The target is a bacterial pyridoxamine 5'-phosphate oxidase N-terminal domain-containing protein: MTRAELLAFLRMHRLAVVSTVHGGAPQAAVVGIAVSDNLEIIFDTLTTSRKYQNLRADPHAALAIGWDAEQTAQVEGVADFPSGAEHAACKQVYFAAWPDGPTRETWPNIGYVRIRPNWARLSDFGAMPARIEEMTLP

The starting binder is a nanobody, numbered sequentially along its chain: QVQLVESGGGLVQAGGSLRLSCAASGSTSGLDFTGWYRQAPGKERELVAAITTGSDDEYYADSVKGRFTISRDNAKNTVYLQMNSLKPEDTAVYYCAALSDSRLRLYWGQGTQVTVSS

The two are predicted to dock like this:
Amino acid sequence: MTRAELLAFLRMHRLAVVSTVHGGAPQAAVVGIAVSDNLEIIFDTLTTSRKYQNLRADPHAALAIGWDAEQTAQVEGVADFPSGAEHAACKQVYFAAWPDGPTRETWPNIGYVRIRPNWARLSDFGAMPARIEEMTLP
Amino acid sequence: QVQLVESGGGLVQAGGSLRLSCAASGSTSGLDFTGWYRQAPGKERELVAAITTGSDDEYYADSVKGRFTISRDNAKNTVYLQMNSLKPEDTAVYYCAALSDSRLRLYWGQGTQVTVSS
């Protein structure tokens, strides 16, 4: 699996399940995602949400993306909260995927989360034979 | 589904007052905030005021602070915008909106016209 193949698969999907940690216990939520050319996964959410607070306390995250058609990506990584120029760049990626993003930005307590992947698996059980491919990033 | 129905718009003289209502119906549990946007002709839509669910924290655009008040009646599933000391610059279509973060949804009403004459 190449980085370009992973990027193409992730960009076919608008939704992910993000798993976060609270006091050692997993929690999960659906988020709307955008993916940068560098495979960074960006979503917005309310800064008062459990997922946001969890990631600020413990930035380890896991995502499931694309669960239809017997294909699934699993991504593991570390969250951060960009500022300055990186914040602006992340927003441009997000707004390209979510045209209502500028309107959502005007809402109270909107924050952006960037997931920086360190591992991914793409599973395709629709292929013959089935394909399960992993990649360490970077 | 969530449906939002605005009422209370109309024509008013500068310095006057109006109260807008936004009645919410359908699956309204889990909304994170309800608020008011406005759009004047040729302008972008702007958030005017918002109120959060549970804590009832209030947000106001700088252009309306001290003149507009947002409030909630939970029994009626209704959010109000009290608009005082109205100016011709407040003339716009006012839209009720509600956010659900967990549903990844922003819900909109149909809009109500507010016209402030000098």
């Amino acid at each position: 699996m190449t980085r370009a193949e992973l990027l193409a698969f992730l960009r076919m999907h608008r939704l992910a399940v993000v798993s976060t940690v609270h006091g050692g216990a997993p929690q999960a939520a659906v988020v709307g995602i955008a993916v940068s050319d560098n495979l960074e996964i960006i979503f917005d959410t309310l800064t008062t949400s459990r997922k946001y607070q969890n990631l600020r306390a413990d930035p380890h995250a896991a995502l499931a993306i694309g669960w239809d058609a017997e294909q699934t990506a699993q991504v593991e990584g570390v969250a951060d909260f960009p500022s300055g120029a990186e914040h602006a760049a992340c927003k441009q990626v997000y707004f390209a995927a979510w045209p209502d993003g500028p309107t959502r930005e005007t809402w109270p307590n909107i924050g952006y989360v960037r997931i920086r992947p360190n591992w991914a698996r793409l599973s395709d059980f629709g292929a013959m034979p089935a394909r399960i491919e992993e990649m360490t990033l970077p | 589904q969530v449906q939002l129905v605005e009422s209370g718009g109309g024509l008013v003289q500068a310095g006057g007052s109006l109260r807008l209502s936004c009645a919410a119906s359908g699956s309204t549990s889990g909304l994170d905030f309800t608020g008011w946007y406005r759009q004047a002709p040729g302008k972008e839509r702007e958030l005017v005021a918002a109120i959060t669910t549970g804590s009832d924290d209030e947000y106001y655009a700088d252009s309306v602070k001290g003149r507009f008040t947002i409030s909630r009646d939970n029994a009626k599933n209704t959010v109000y915008l009290q608009m005082n000391s109205l100016k011709p610059e407040d003339t716009a279509v006012y839209y009720c909106a509600a956010l659900s973060d967990s549903r990844l949804r922003l819900y909109w009403g149909q809009g109500t016209q507010v016209t402030v004459s000098s």

At the site, the nanobody's framework, CDR1 and CDR2 meet target residues from Thr103 to Pro108, while CDR3 reaches target Gly32, Thr45, Leu46 and Lys51. All structures and outcomes here are computed, and none is measured in an assay. Each mutant is built on and compared with the baseline, the best design so far.

The first mutant has phenylalanine in place of Asp32, a CDR1 residue resting on target Leu46, and tyrosine in place of Ala50, which has no steady contact in CDR2. It is predicted to bind far more weakly. No reliable complex emerges; either ring may be too bulky.

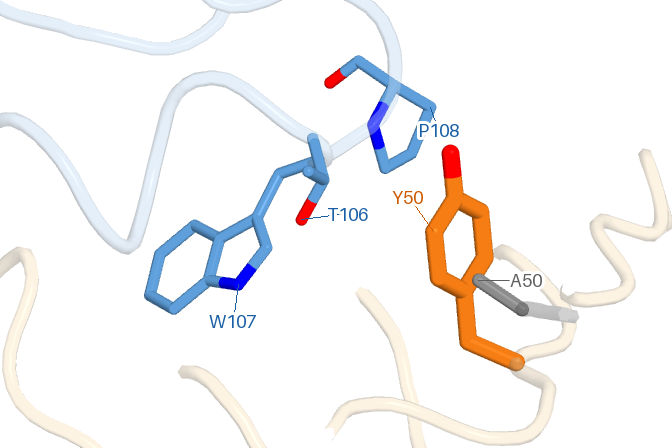
Tyrosine in place of Ala50 near target Trp107 and Pro108, with the old side chain gray, the new one orange and the target blue. Only one of the repeated predictions is pictured each time, with dashes for its possible hydrogen bonds; some don't hold up in repeat predictions, and the text doesn't count them.

With glutamate alone in place of Asp32, the binder's neighbor to target Leu46 lengthens but keeps its charge. Computed binding goes down sharply. The placement is uncertain, but charge alone evidently does not suffice.

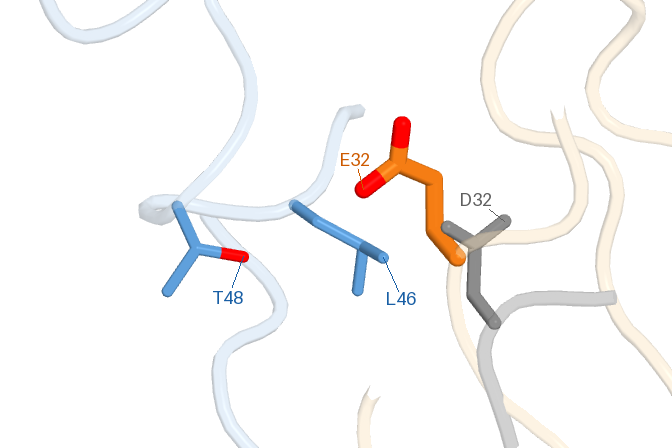
Glutamate in place of Asp32, with target Leu46 and Thr48.

In CDR3, a mutant carries aspartate in place of Ser102, which has no steady contact, and histidine in place of Leu104, which lies against target Val31 and Gly32. Predicted binding is stronger, and both changes enter the baseline. Asp102 forms a salt bridge with target Lys51, while His104 packs against target Leu15, Gly32, Trp98 and Arg104 and hydrogen-bonds to Tyr94 and Arg104. Either the charge pairing or the polar ring could explain the gain.

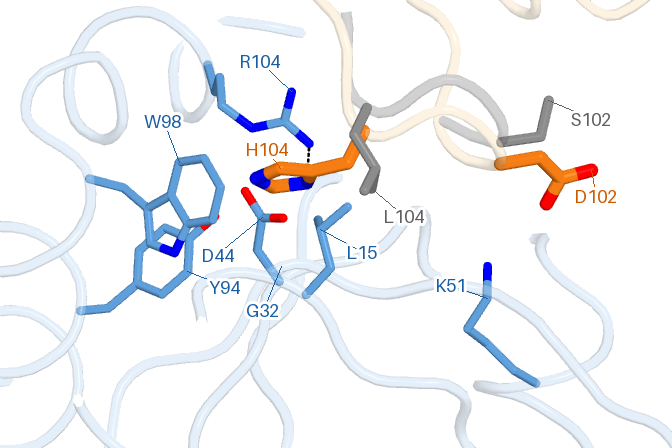
Histidine in place of Leu104 and aspartate in place of Ser102, with target Lys51, Tyr94, Trp98 and Arg104.

Tyrosine in place of Ala97, a CDR3 residue touching target Trp107, comes with glutamine in place of the newly installed His104. The pair is predicted to be highly damaging. The binder cannot be placed with confidence; tyrosine may crowd the tryptophan, or glutamine may lack the packing of a ring.

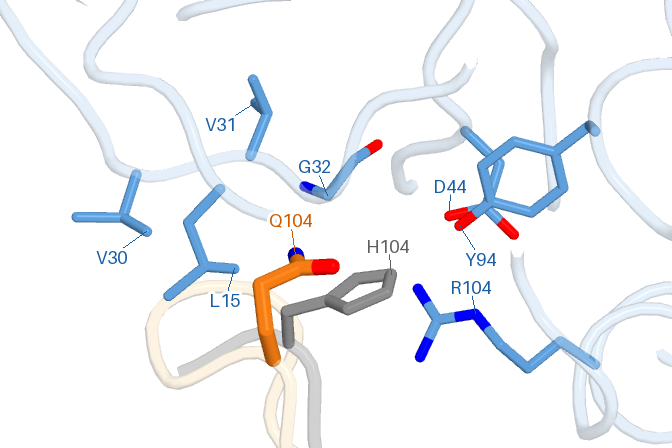
Glutamine in place of His104, with target Leu15, Gly32, Tyr94 and Arg104.

Threonine in place of Leu99 alters another CDR3 contact with target Trp107. Predicted binding is much weaker, with no dependable structure. A shorter, more polar side chain probably covers the indole ring poorly.

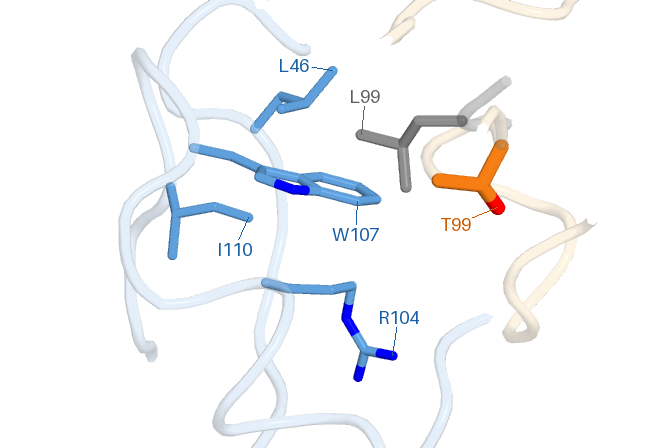
Threonine in place of Leu99, with target Leu46 and Trp107.

The next mutant has leucine in place of Phe33, which contacts target Leu46, Trp107 and Pro108 from CDR1, and lysine in place of Asp57, a CDR2 residue without a steady partner. The changes are predicted to be tolerated, with no clear gain, and the baseline stays. Leu33 keeps the same partners, suggesting that a large aliphatic group can serve here, and Lys57 finds none.

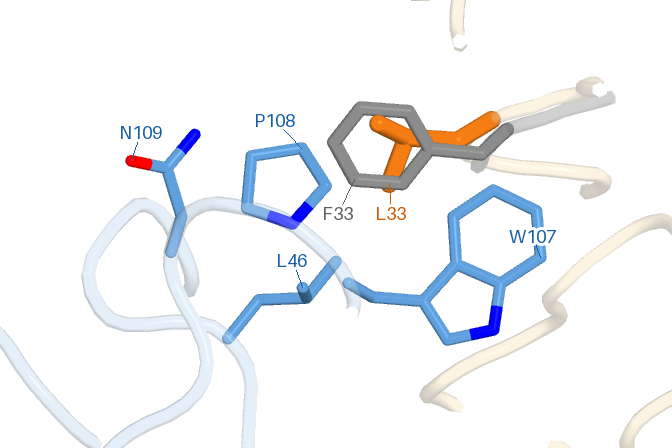
Leucine in place of Phe33, with target Leu46, Trp107 and Pro108.

Asparagine in place of Asp101 and glycine in place of Asp102 remove CDR3 acids that pair with target Lys51; Asp101 also hydrogen-bonds to target Thr45 and the Leu46 backbone. Computed binding falls steeply, and no trustworthy arrangement is found. Lost charge pairing is a likely cause, though glycine may also loosen the loop.

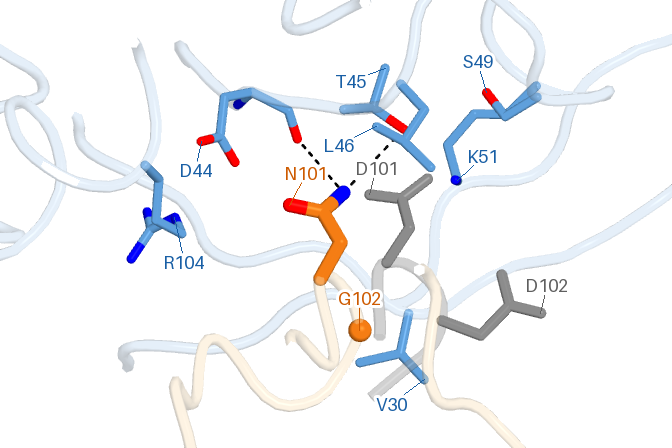
Asparagine in place of Asp101 and glycine in place of Asp102, with target Thr45, Leu46 and Lys51.

Aspartate in place of Leu99 and methionine in place of Leu106 change CDR3 side chains that both lie on target Trp107. This is predicted to destabilize the complex severely. Both still touch the tryptophan, and Asp99 pairs with target Arg104, but it also approaches the like charge of target Asp100. Binder Asp102 loses its salt bridge, and Phe33 and Leu47 lose packing. Charge at a hydrophobic contact may be responsible, although the methionine is not tested separately.

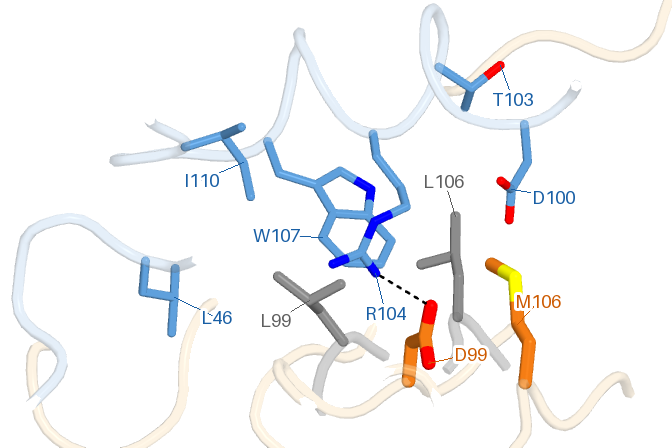
Aspartate in place of Leu99 and methionine in place of Leu106, with target Asp100, Arg104 and Trp107.

Threonine in place of Leu106, on its own, shortens that CDR3 contact with target Trp107. The mutant is predicted to bind more tightly and becomes the baseline. Binder Thr106 only grazes target Arg104 and Trp107, so the contacts do not explain the gain.

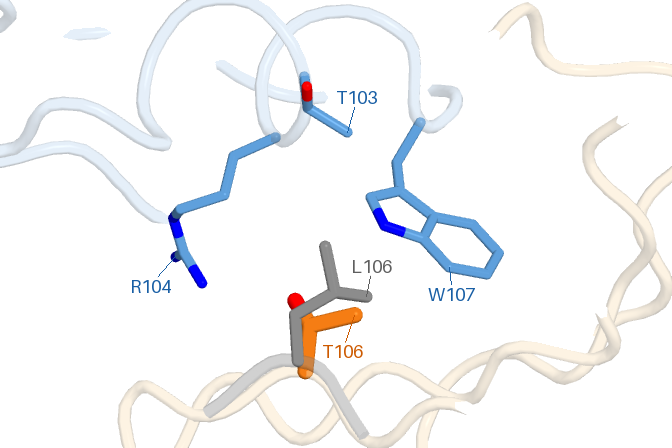
Threonine in place of Leu106, with target Thr103, Arg104 and Trp107.

Valine in place of Phe33, which spans target Leu46, Trp107 and Pro108, accompanies lysine in place of His104, which sits among target Leu15, Gly32, Trp98 and Arg104. Predicted binding is far weaker. Val33 retains only Trp107, Lys104 touches only target Val31, and framework Tyr37 loses its hold on target Thr103. Valine may be too small, and lysine may be repelled by the arginine.

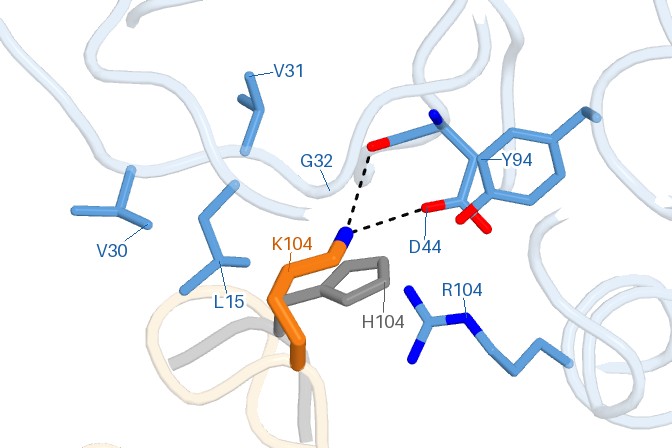
Lysine in place of His104, with target Val31, Gly32 and Arg104.

Another mutant combines isoleucine in place of Tyr59, a CDR2 residue on target Pro108, with leucine in place of Ala98, which brushes target Trp107 from CDR3. Computed binding goes down greatly. Ile59 still meets the proline, but Leu98 has no steady contact, binder Leu47 and Ala50 leave Trp107, and Tyr37 loses its hydrogen bond to the target Thr103 backbone. The changes may disturb how the binder seats.

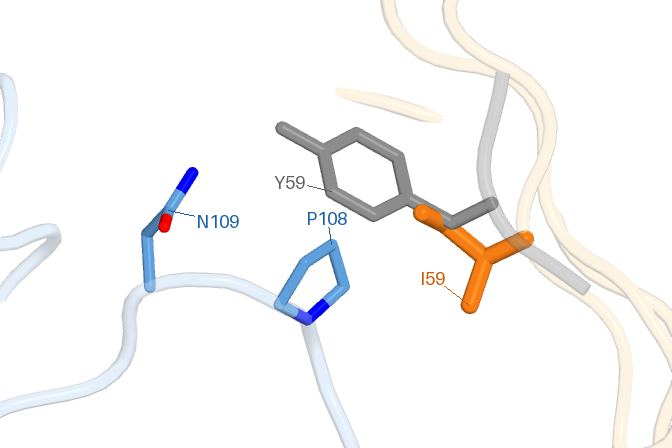
Isoleucine in place of Tyr59, with target Pro108 and Asn109.

In CDR1, asparagine in place of Asp32, beside target Leu46, is paired with alanine in place of Gly35, which skims target Trp107. The combination is predicted to be very damaging. Asn32 keeps its contact and Ala35 packs on the tryptophan, but binder Leu47 and Ala50 lose it. The added methyl may displace the ring, though the lost charge could also matter.

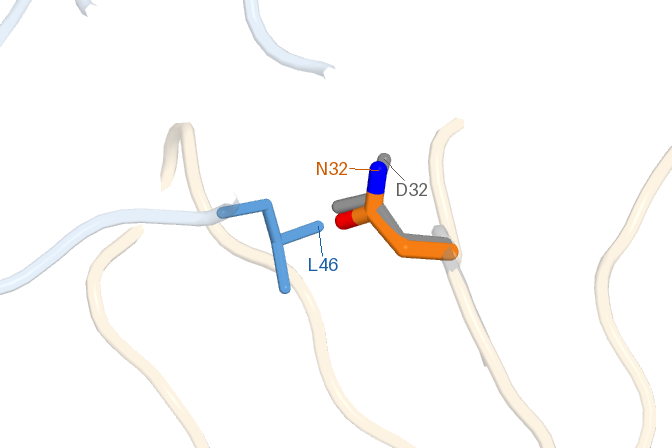
Asparagine in place of Asp32, with target Leu46.

Isoleucine in place of Gly35, at the edge of target Trp107, comes with phenylalanine in place of Tyr59, over target Pro108. The mutant is predicted to bind much more weakly. Both new residues touch those partners, but the binder shifts: Asp101 and Arg103 gain polar contacts with target Arg104 and Tyr94, respectively, while framework Tyr37 and Leu47 leave Trp107. Bulk at position 35 again seems to compete with framework packing.

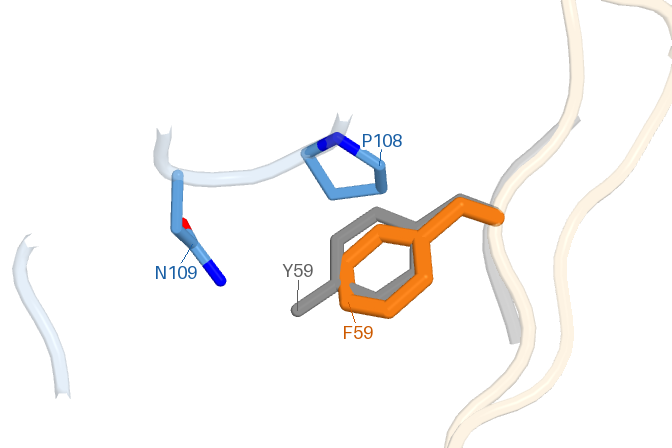
Phenylalanine in place of Tyr59, with target Pro108 and Asn109.

Tryptophan in place of Asp101 replaces the CDR3 acid that engages target Thr45, Leu46 and Lys51. Predicted binding is drastically weaker, and the binder's position is unresolved. A bulky, neutral ring probably cannot reproduce this compact polar network.

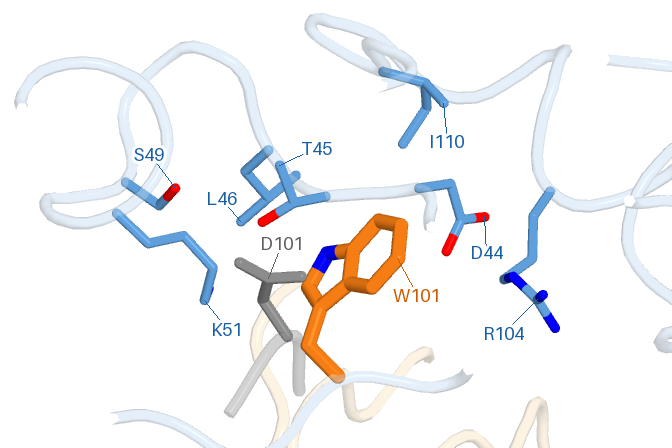
Tryptophan in place of Asp101, with target Thr45, Leu46 and Lys51.

In CDR2, valine in place of Ala50, which now touches target Trp107 and Pro108, joins phenylalanine in place of Tyr59, also on Pro108. The pair is predicted to destabilize the complex. Both keep their partners, but binder Leu47 loses Trp107. Crowding by valine or loss of the tyrosine hydroxyl could be the cause.

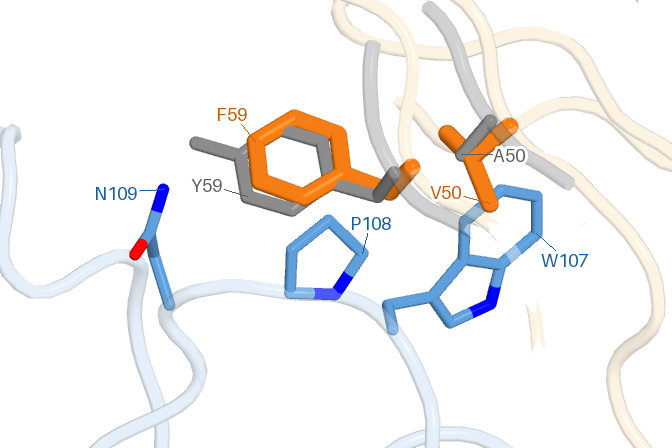
Valine in place of Ala50 and phenylalanine in place of Tyr59, with target Trp107, Pro108 and Asn109.

Phenylalanine in place of Asp102 alters a CDR3 residue now only loosely touching target Val30 and Lys51. Computed binding goes down. Phe102 merely brushes Val30, so it likely gives up attraction to the lysine for little packing.

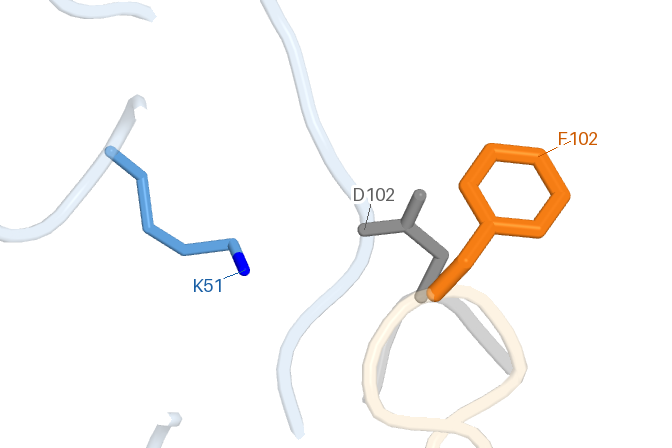
Phenylalanine in place of Asp102, with target Lys51.

Glycine in place of Asp56 and lysine in place of Asp57 change CDR2 residues with no steady target contact. The pair is predicted to be advantageous and is kept. Neither new residue engages the target, though binder Thr106 now packs on target Trp107. The contacts offer no clear explanation; altered charge or loop flexibility may contribute.

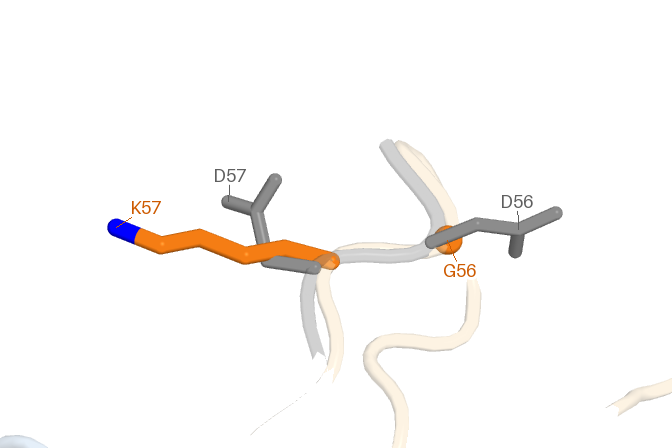
Glycine in place of Asp56 and lysine in place of Asp57, with no target residue near enough to draw.

The best design carries Gly56, Lys57, Asp102, His104 and Thr106, and is predicted to bind far more tightly than the start, through a confidently modelled interface: QVQLVESGGGLVQAGGSLRLSCAASGSTSGLDFTGWYRQAPGKERELVAAITTGSGKEYYADSVKGRFTISRDNAKNTVYLQMNSLKPEDTAVYYCAALSDDRHRTYWGQGTQVTVSS

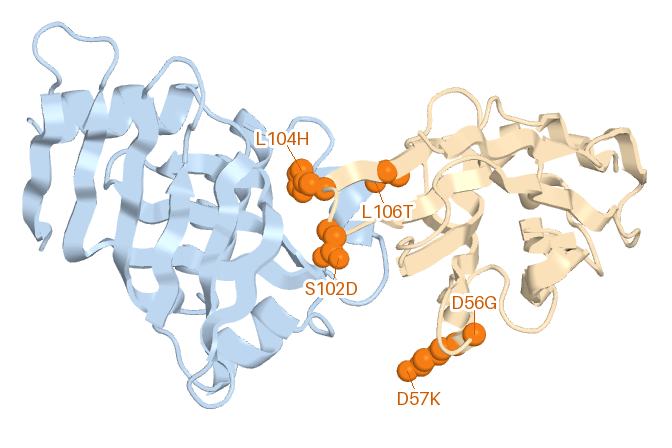
The final complex, with the target pale blue, the binder pale orange and the changed side chains as orange spheres.

The predictions favor a close hydrophobic fit around target Trp107 and Pro108, supplied by binder Leu47, Leu99 and a large nonpolar residue at 33, with small residues at 35, 50, 97 and 98 and threonine at 106. Binder Tyr37 hydrogen-bonds to target Thr103, Thr106 and Trp107, and Tyr59 packs on Pro108 and hydrogen-bonds to Asn109.

Elsewhere, they favor binder aspartates at 101 and 102 near target Lys51, aspartate at 32 beside target Leu46, and histidine at 104, which combines packing with a hydrogen bond to target Arg104. They disfavor added bulk around Trp107, short polar residues at binder position 99 and loss of the CDR3 acids, although several of these preferences rest on paired changes.